Target, a DUF3892 domain-containing protein from Bacillaceae: MQMEEITKIQRHPNGQIISFQTSTGRIISYQKAVMEANEGLLAGVSVDFDEEGFSQLADNYNQGSAFSDLPEIF

Starting design, an 84-residue minibinder: SILERQIRILEEIKAETVANAGNPALAEVYARAVVEDVGSPDSERVARAFLKLLPNMDDPADAPTFLIAYIDLMIFRLEQKLAQ

Structure prediction before any mutation:
């Protein structure tokens, strides 16, 4: 019931995500967002692993909108 | 040109932010320097937004890292204008 969602993202010019804004207004790092997604605190995203075994966020296509379509913070 | 000067000022502020990242409180000082010294309306807008978001940062130690990346965004946008 107290689940937050990601409402905005901010990308670096190199394409990597710098930060997210959550529905309560918090600004969190990518690593923090991975941790919160793993704990079930963020709606619409899940965690998977790249080819090297590092955690990454993935859009949860079946549960929400793709976060890649979200507006940027700036 | 004006754009090239603005980029050079941003690069200097970025370098100071990097050099002083061990003191996260200085990120506010460097963001204010962007507001006051660069003269780019877009850079000023982003820096003012950063200053308003500081209390919402879940981990205040992230502030220098976020500011460095946001300055890179400001430089990128100015470089796009220069190329036009």
């Amino acid at each position: 019931m107290q689940m937050e969602e990601i409402t905005k993202i901010q990308r670096h010019p190199n394409g990597q995500i710098i930060s997210f804004q959550t529905s309560t207004g918090r600004i969190i790092s990518y690593q923090k967002a991975v941790m919160e997604a793993n704990e079930g605190l963020l709606a619409g995203v899940s965690v998977d692993f790249d080819e090297e075994g590092f955690s990454q966020l993935a859009d949860n296509y079946n549960q929400g909108s793709a976060f890649s379509d979200l507006p940027e913070i700036f | 040109s004006i754009l090239e000067r603005q980029i050079r000022i941003l690069e200097e502020i970025k370098a100071e932010t990097v050099a002083n990242a061990g003191n996260p409180a200085l990120a506010e000082v460097y963001a204010r320097a962007v507001v006051e010294d660069v003269g780019s309306p877009d850079s000023e807008r982003v820096a003012r937004a950063f200053l308003k978001l500081l209390p919402n940062m879940d981990d205040p130690a992230d502030a220098p890292t976020f500011l460095i990346a946001y300055i890179d965004l400001m430089i990128f946008r100015l470089e796009q204008k220069l190329a036009q």

The site on the target centred on strands carrying Gln10, His12, Ile18, Ser19 and the stretch from Gly25 to Ser29, with Pro13 and the C-terminal Phe74 contributed by loops. In the starting design, the binder's third helix lay against the target's Ile27 and Phe74, the following loop ran alongside the Ile27 strand, and the fourth helix covered the surface around the target's Ile18 and Pro13. All structures and outcomes here were computed from a model, and none has been verified by measurement.

The first variant put alanine in place of Val46, in the binder's third helix, and ranked worse than the start. Valine had rested against the target's Phe74. The alanine variant could not be placed on the target with confidence, so lost hydrophobic contact was only a possible explanation. The starting sequence remained the working design.

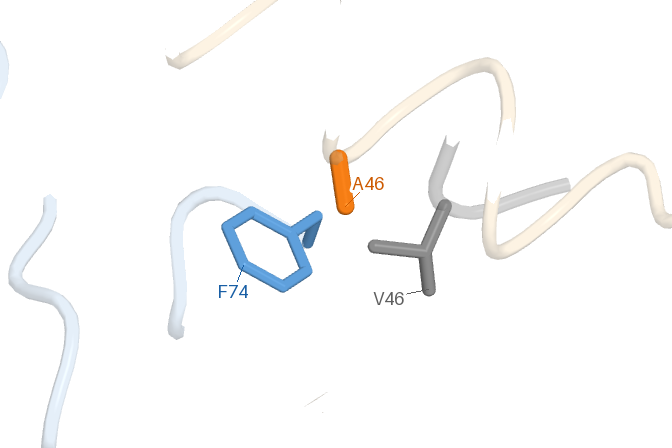
Alanine in place of Val46 near the target's Phe74, with the old side chain gray, the new one orange and target residues blue. The close-ups each come from a single predicted structure, whose polar contacts are dashed; the discussion ignores those that don't recur across predictions.

Lysine in place of Ala49, a turn further along that helix, brought a large predicted gain. Alanine had touched only the target's Phe74, whereas lysine also lay against Ile73 and hydrogen-bonded to its backbone. A long side chain ending in a donor apparently suited the target's tail, enough to outweigh the like charge of the target's Lys8 nearby and a lost contact between the binder's Leu53 and Phe74 of the target. Lys49 entered the working design.

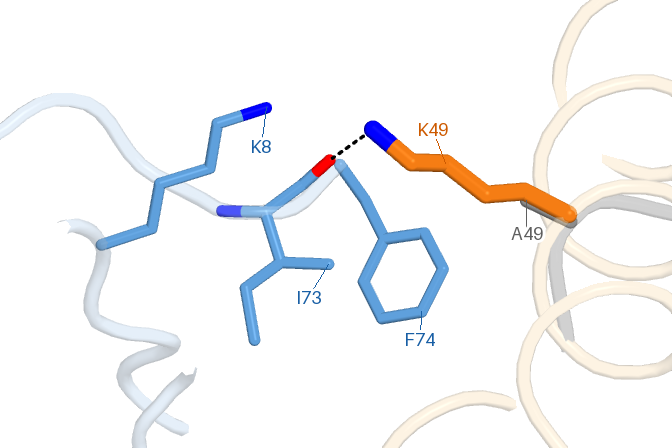
Lysine in place of Ala49, with the target's Lys8, Ile73 and Phe74.

With tryptophan in place of Phe66, in the fourth helix, the binder ranked far worse. Phenylalanine had nestled among the target's Ile18, Ser19, Ile27 and Ser29. The larger indole may not have fitted that space, although the model gave no reliable arrangement of the complex in which to check. Phe66 stayed.

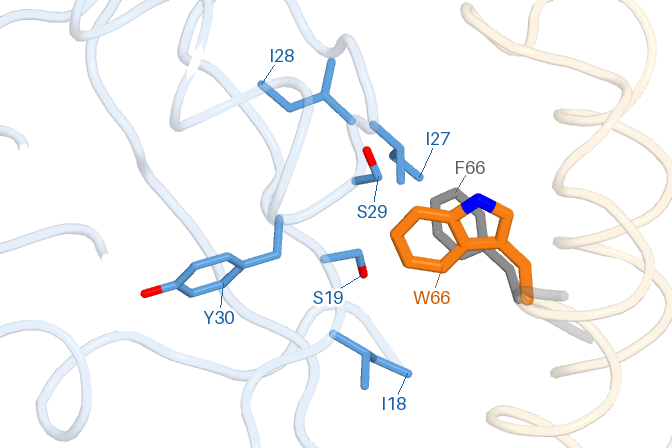
Tryptophan in place of Phe66, with the target's Ile18, Ser19 and Ile27 through Tyr30.

Leucine in place of Tyr70, also in the fourth helix, ranked better and was carried forward. Tyrosine had contacted the target's Gln10, Ile18 and Phe74 and hydrogen-bonded to Ser19; leucine kept only Gln10 and Phe74. The target's Phe74 also gained a contact with the binder's Phe50, while its backbone lost a hydrogen bond to the binder's Arg77. The smaller side chain perhaps let the helices settle more comfortably around that terminal ring.

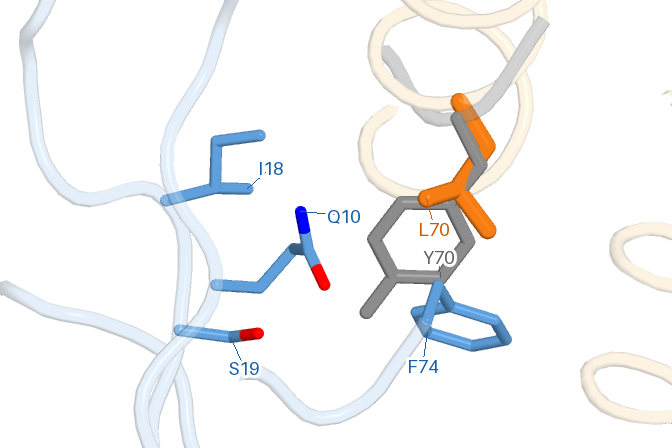
Leucine in place of Tyr70, among the target's Gln10, Ile18, Ser19 and Phe74.

Isoleucine in place of Val46 left the ranking essentially unchanged, and valine was retained. Both side chains met the target's Phe74, though in this variant the binder's Lys49 and Leu53 no longer packed against the target's Ile73 and Ile27, respectively. Together with the alanine result, this suggested that a branched hydrophobic residue was useful here but that extra size added nothing.

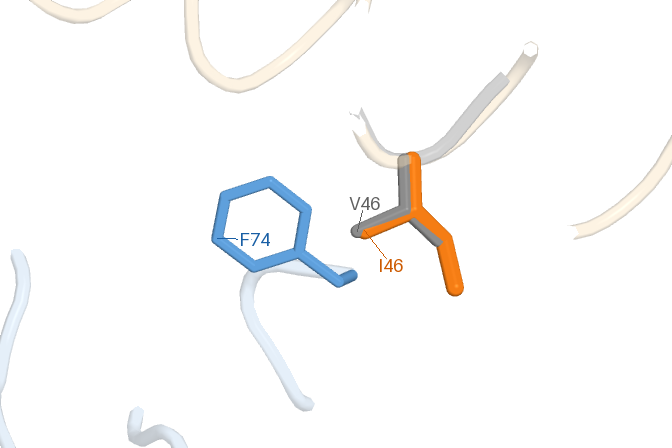
Isoleucine in place of Val46, beside the target's Phe74.

A large predicted loss followed from isoleucine in place of Ala69, in the fourth helix. Alanine had sat against the target's Ile18. Isoleucine reached His12 as well, but the binder's Asp72 lost both its hydrogen bond and its packing with that histidine. The added bulk seemed to displace a more valuable polar interaction, and the working design kept alanine.

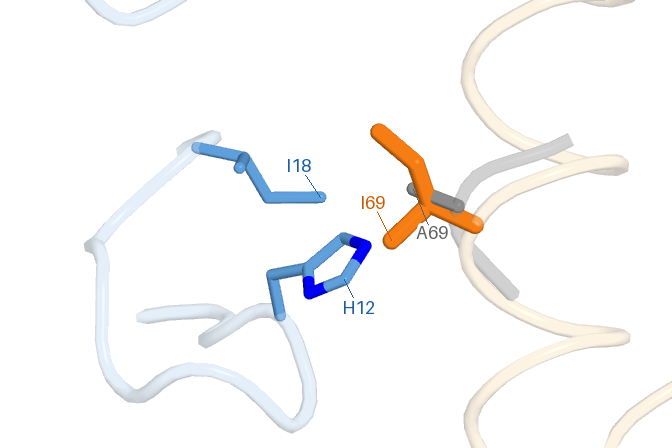
Isoleucine in place of Ala69, with the target's His12 and Ile18.

Serine in place of Lys49 ranked worse. It still touched the target's Phe74 and avoided the like charge of Lys8, but it gave up both the packing and the backbone hydrogen bond with Ile73. The binder's Leu53 also came away from the target's Ile27. Serine can donate a hydrogen bond, but it was probably too short to deliver one here.

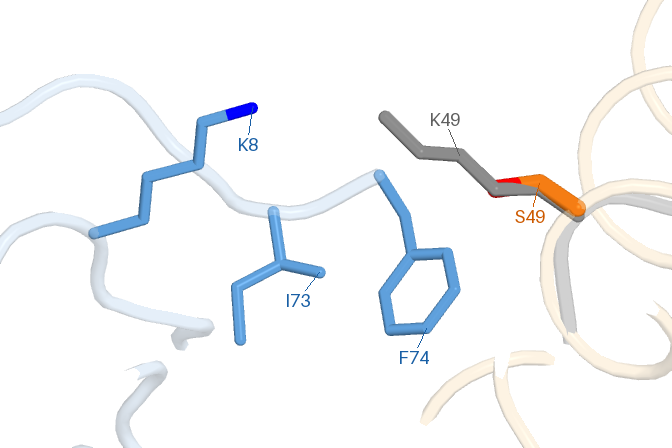
Serine in place of Lys49, near the target's Lys8, Ile73 and Phe74.

Methionine in place of Lys49 was a predicted loss too, so lysine stayed. Although nearly as long as lysine, methionine contacted only the target's Phe74, and its side chain had no donor for the backbone of Ile73. Alanine, serine and methionine together implied that this position benefited from reach and a polar tip in combination.

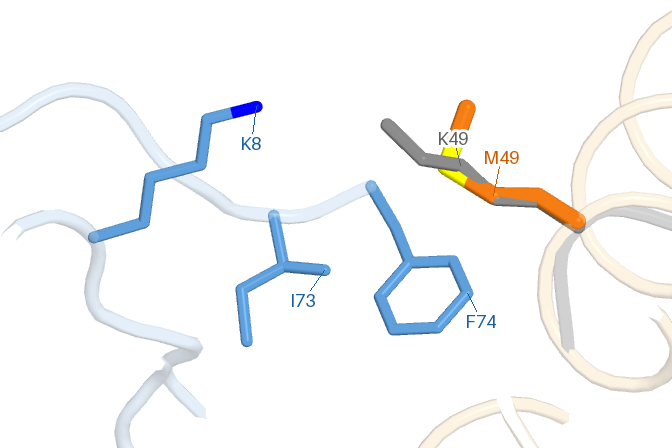
Methionine in place of Lys49, shown with the target's Lys8, Ile73 and Phe74.

In the loop between the third and fourth helices, isoleucine in place of Met57 ranked better and joined the working design. Either residue leaned on the target's Ile27, and the differences lay elsewhere. The binder's Asn56 gained packing against that same isoleucine, and its Arg77 formed a salt bridge with the target's Glu72. In exchange, the binder's Val46 and Lys49 stopped packing against the target's Phe74 and Ile73, respectively, and its Asp58 lost a salt bridge to the target's Lys32. A beta-branched residue may have steadied the loop, but these mixed changes did not single out a cause.

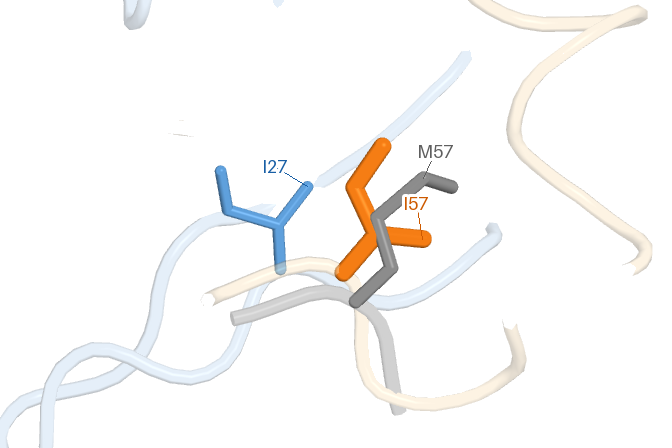
Isoleucine in place of Met57, next to the target's Ile27.

The variant with tryptophan in place of Leu53, in the third helix, ranked worse and was set aside. Leucine by then touched both Ile27 and Phe74 of the target, and so did tryptophan. However, the binder's Lys49 moved away from the target's Lys8 and lost its hydrogen bond to the Ile73 backbone. Disturbing that neighbouring bond was a plausible cost of the bulky ring.

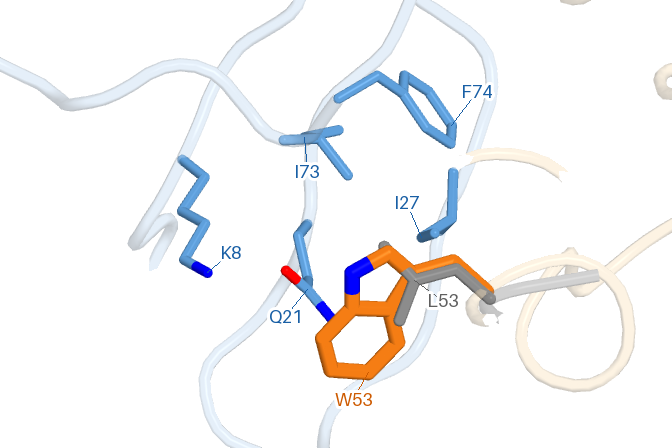
Tryptophan in place of Leu53, with the target's Lys8, Gln21, Ile27, Ile73 and Phe74.

Tryptophan in place of Leu70 produced a large predicted loss. It kept leucine's contact with the target's Phe74 but not the one with Gln10, a small difference for so steep a drop. Since tyrosine had also ranked below leucine, the position appeared to prefer a compact aliphatic side chain to a large aromatic one. Leu70 was kept.

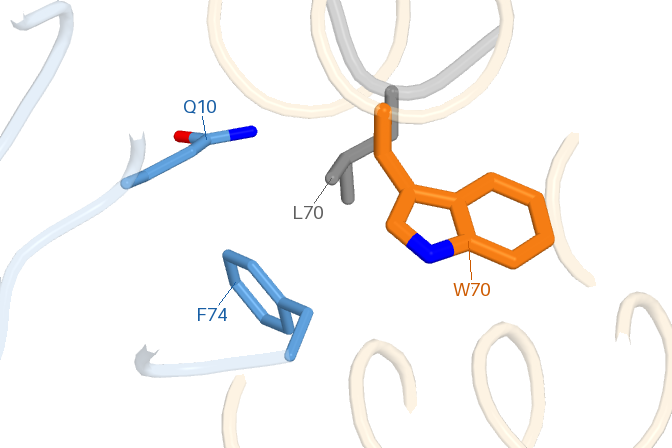
Tryptophan in place of Leu70, near the target's Gln10 and Phe74.

Tryptophan in place of Asp58, in the binder's loop, made no appreciable difference and was not adopted. Both residues lay against the target's Arg26 and Ile28 and made a main-chain hydrogen bond with Ile27. Tryptophan gave up the salt bridge to Arg26 but also removed a negative charge from beside the target's Glu36. Those effects may have cancelled, or the backbone pairing may have mattered more than either.

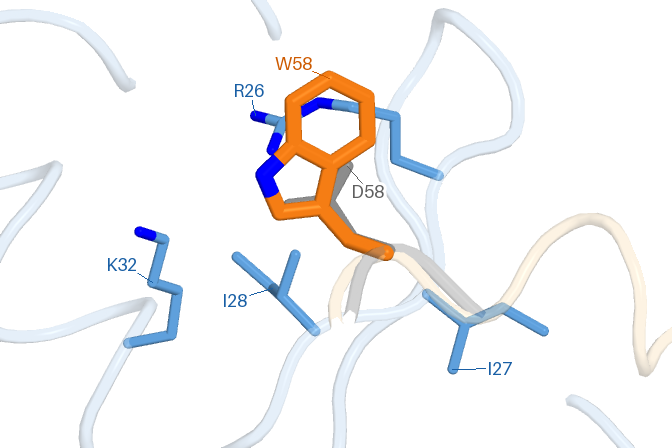
Tryptophan in place of Asp58, with the target's Arg26, Ile27, Ile28 and Lys32.

Asparagine in place of Leu53 ranked about level with the working design, which kept leucine. Asparagine preserved the contacts with the target's Ile27 and Phe74. The binder's Asn56 lost its hold on the target's Gly25, while the binder's Lys49 drew away from the target's Lys8 with its hydrogen bond intact. Set beside tryptophan, this suggested that modest size mattered more than hydrophobicity at position 53.

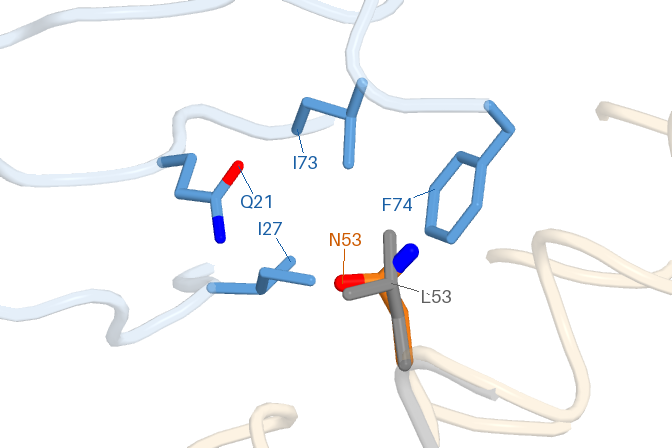
Asparagine in place of Leu53, among the target's Gln21, Ile27, Ile73 and Phe74.

Neither a predicted gain nor a loss came from tyrosine in place of Phe76, in the fourth helix. Each ring rested on the target's Pro13, a common pairing for aromatic side chains, and the added hydroxyl found no partner on the target. Phenylalanine remained.

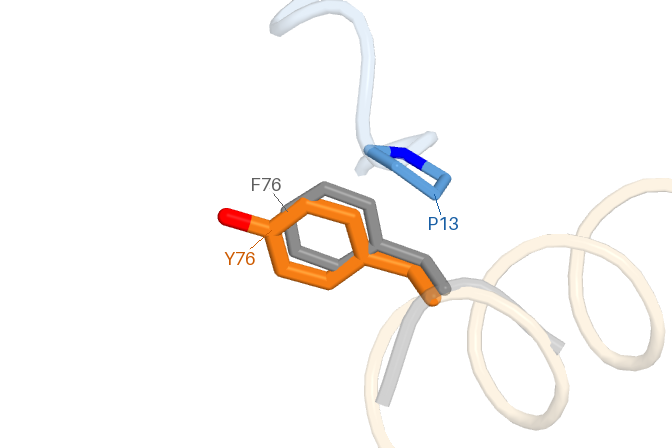
Tyrosine in place of Phe76, beside the target's Pro13.

With glutamine in place of Asn56, at the end of the third helix, the ranking held steady and asparagine was retained. The longer amide lost the hydrogen bond to the backbone of the target's Gly25, yet still touched Gly25 and Ile27 and kept the main-chain bond with Ile27. The bond to Gly25 therefore looked dispensable.

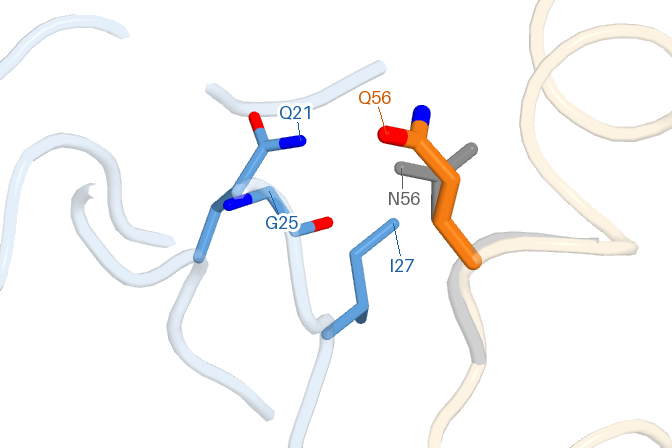
Glutamine in place of Asn56, with the target's Gln21, Gly25 and Ile27.

Lysine in place of Asp72, in the fourth helix, ranked far worse and was not kept. Aspartate had hydrogen-bonded to the target's His12 and lain against both His12 and Pro13; lysine touched only Pro13. A carboxylate can accept a hydrogen bond from histidine, which a charged amine cannot. As with isoleucine at position 69, a steep fall accompanied the loss of this pairing, which pointed to it as an anchor.

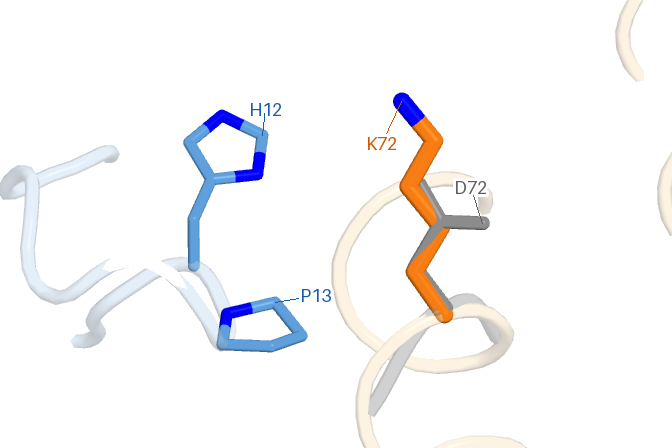
Lysine in place of Asp72, near the target's His12 and Pro13.

The best design overall carried lysine in place of Ala49, isoleucine in place of Met57 and leucine in place of Tyr70. It ranked far better than the start, and its interface was predicted with confidence.

Final design: SILERQIRILEEIKAETVANAGNPALAEVYARAVVEDVGSPDSERVARKFLKLLPNIDDPADAPTFLIALIDLMIFRLEQKLAQ

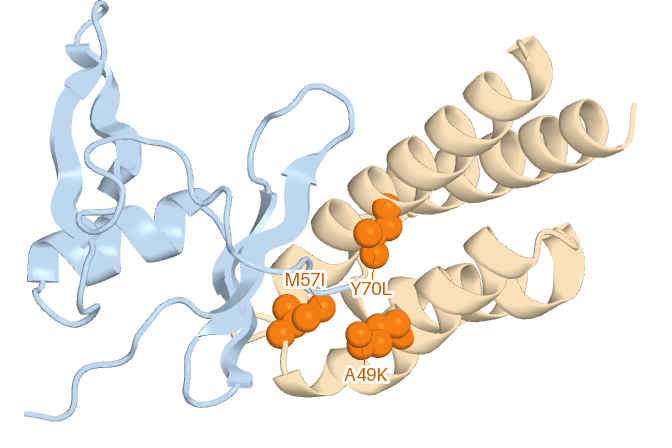
The final complex, with the target pale blue, the binder pale orange and the side chains that differ from the start as orange spheres.

Against this target, the predictions favored a binder that engaged three patches. At the target's tail, they preferred a long donor, lysine, at binder position 49 to reach the Ile73 backbone, with leucine at 70 and a medium-sized residue at 53 against Phe74. Along the target's Ile27 strand, they favored isoleucine at 57 between the main-chain hydrogen bonds of positions 56 and 58, whose side chains tolerated the changes tried. Around the target's Ile18, His12 and Pro13, they favored phenylalanine at 66, a small residue at 69 and aspartate at 72, with either phenylalanine or tyrosine at 76. They argued against tryptophan at 53, 66 or 70, against trimming position 46 to alanine, and especially against substitutions that separated the binder's Asp72 from the target's His12.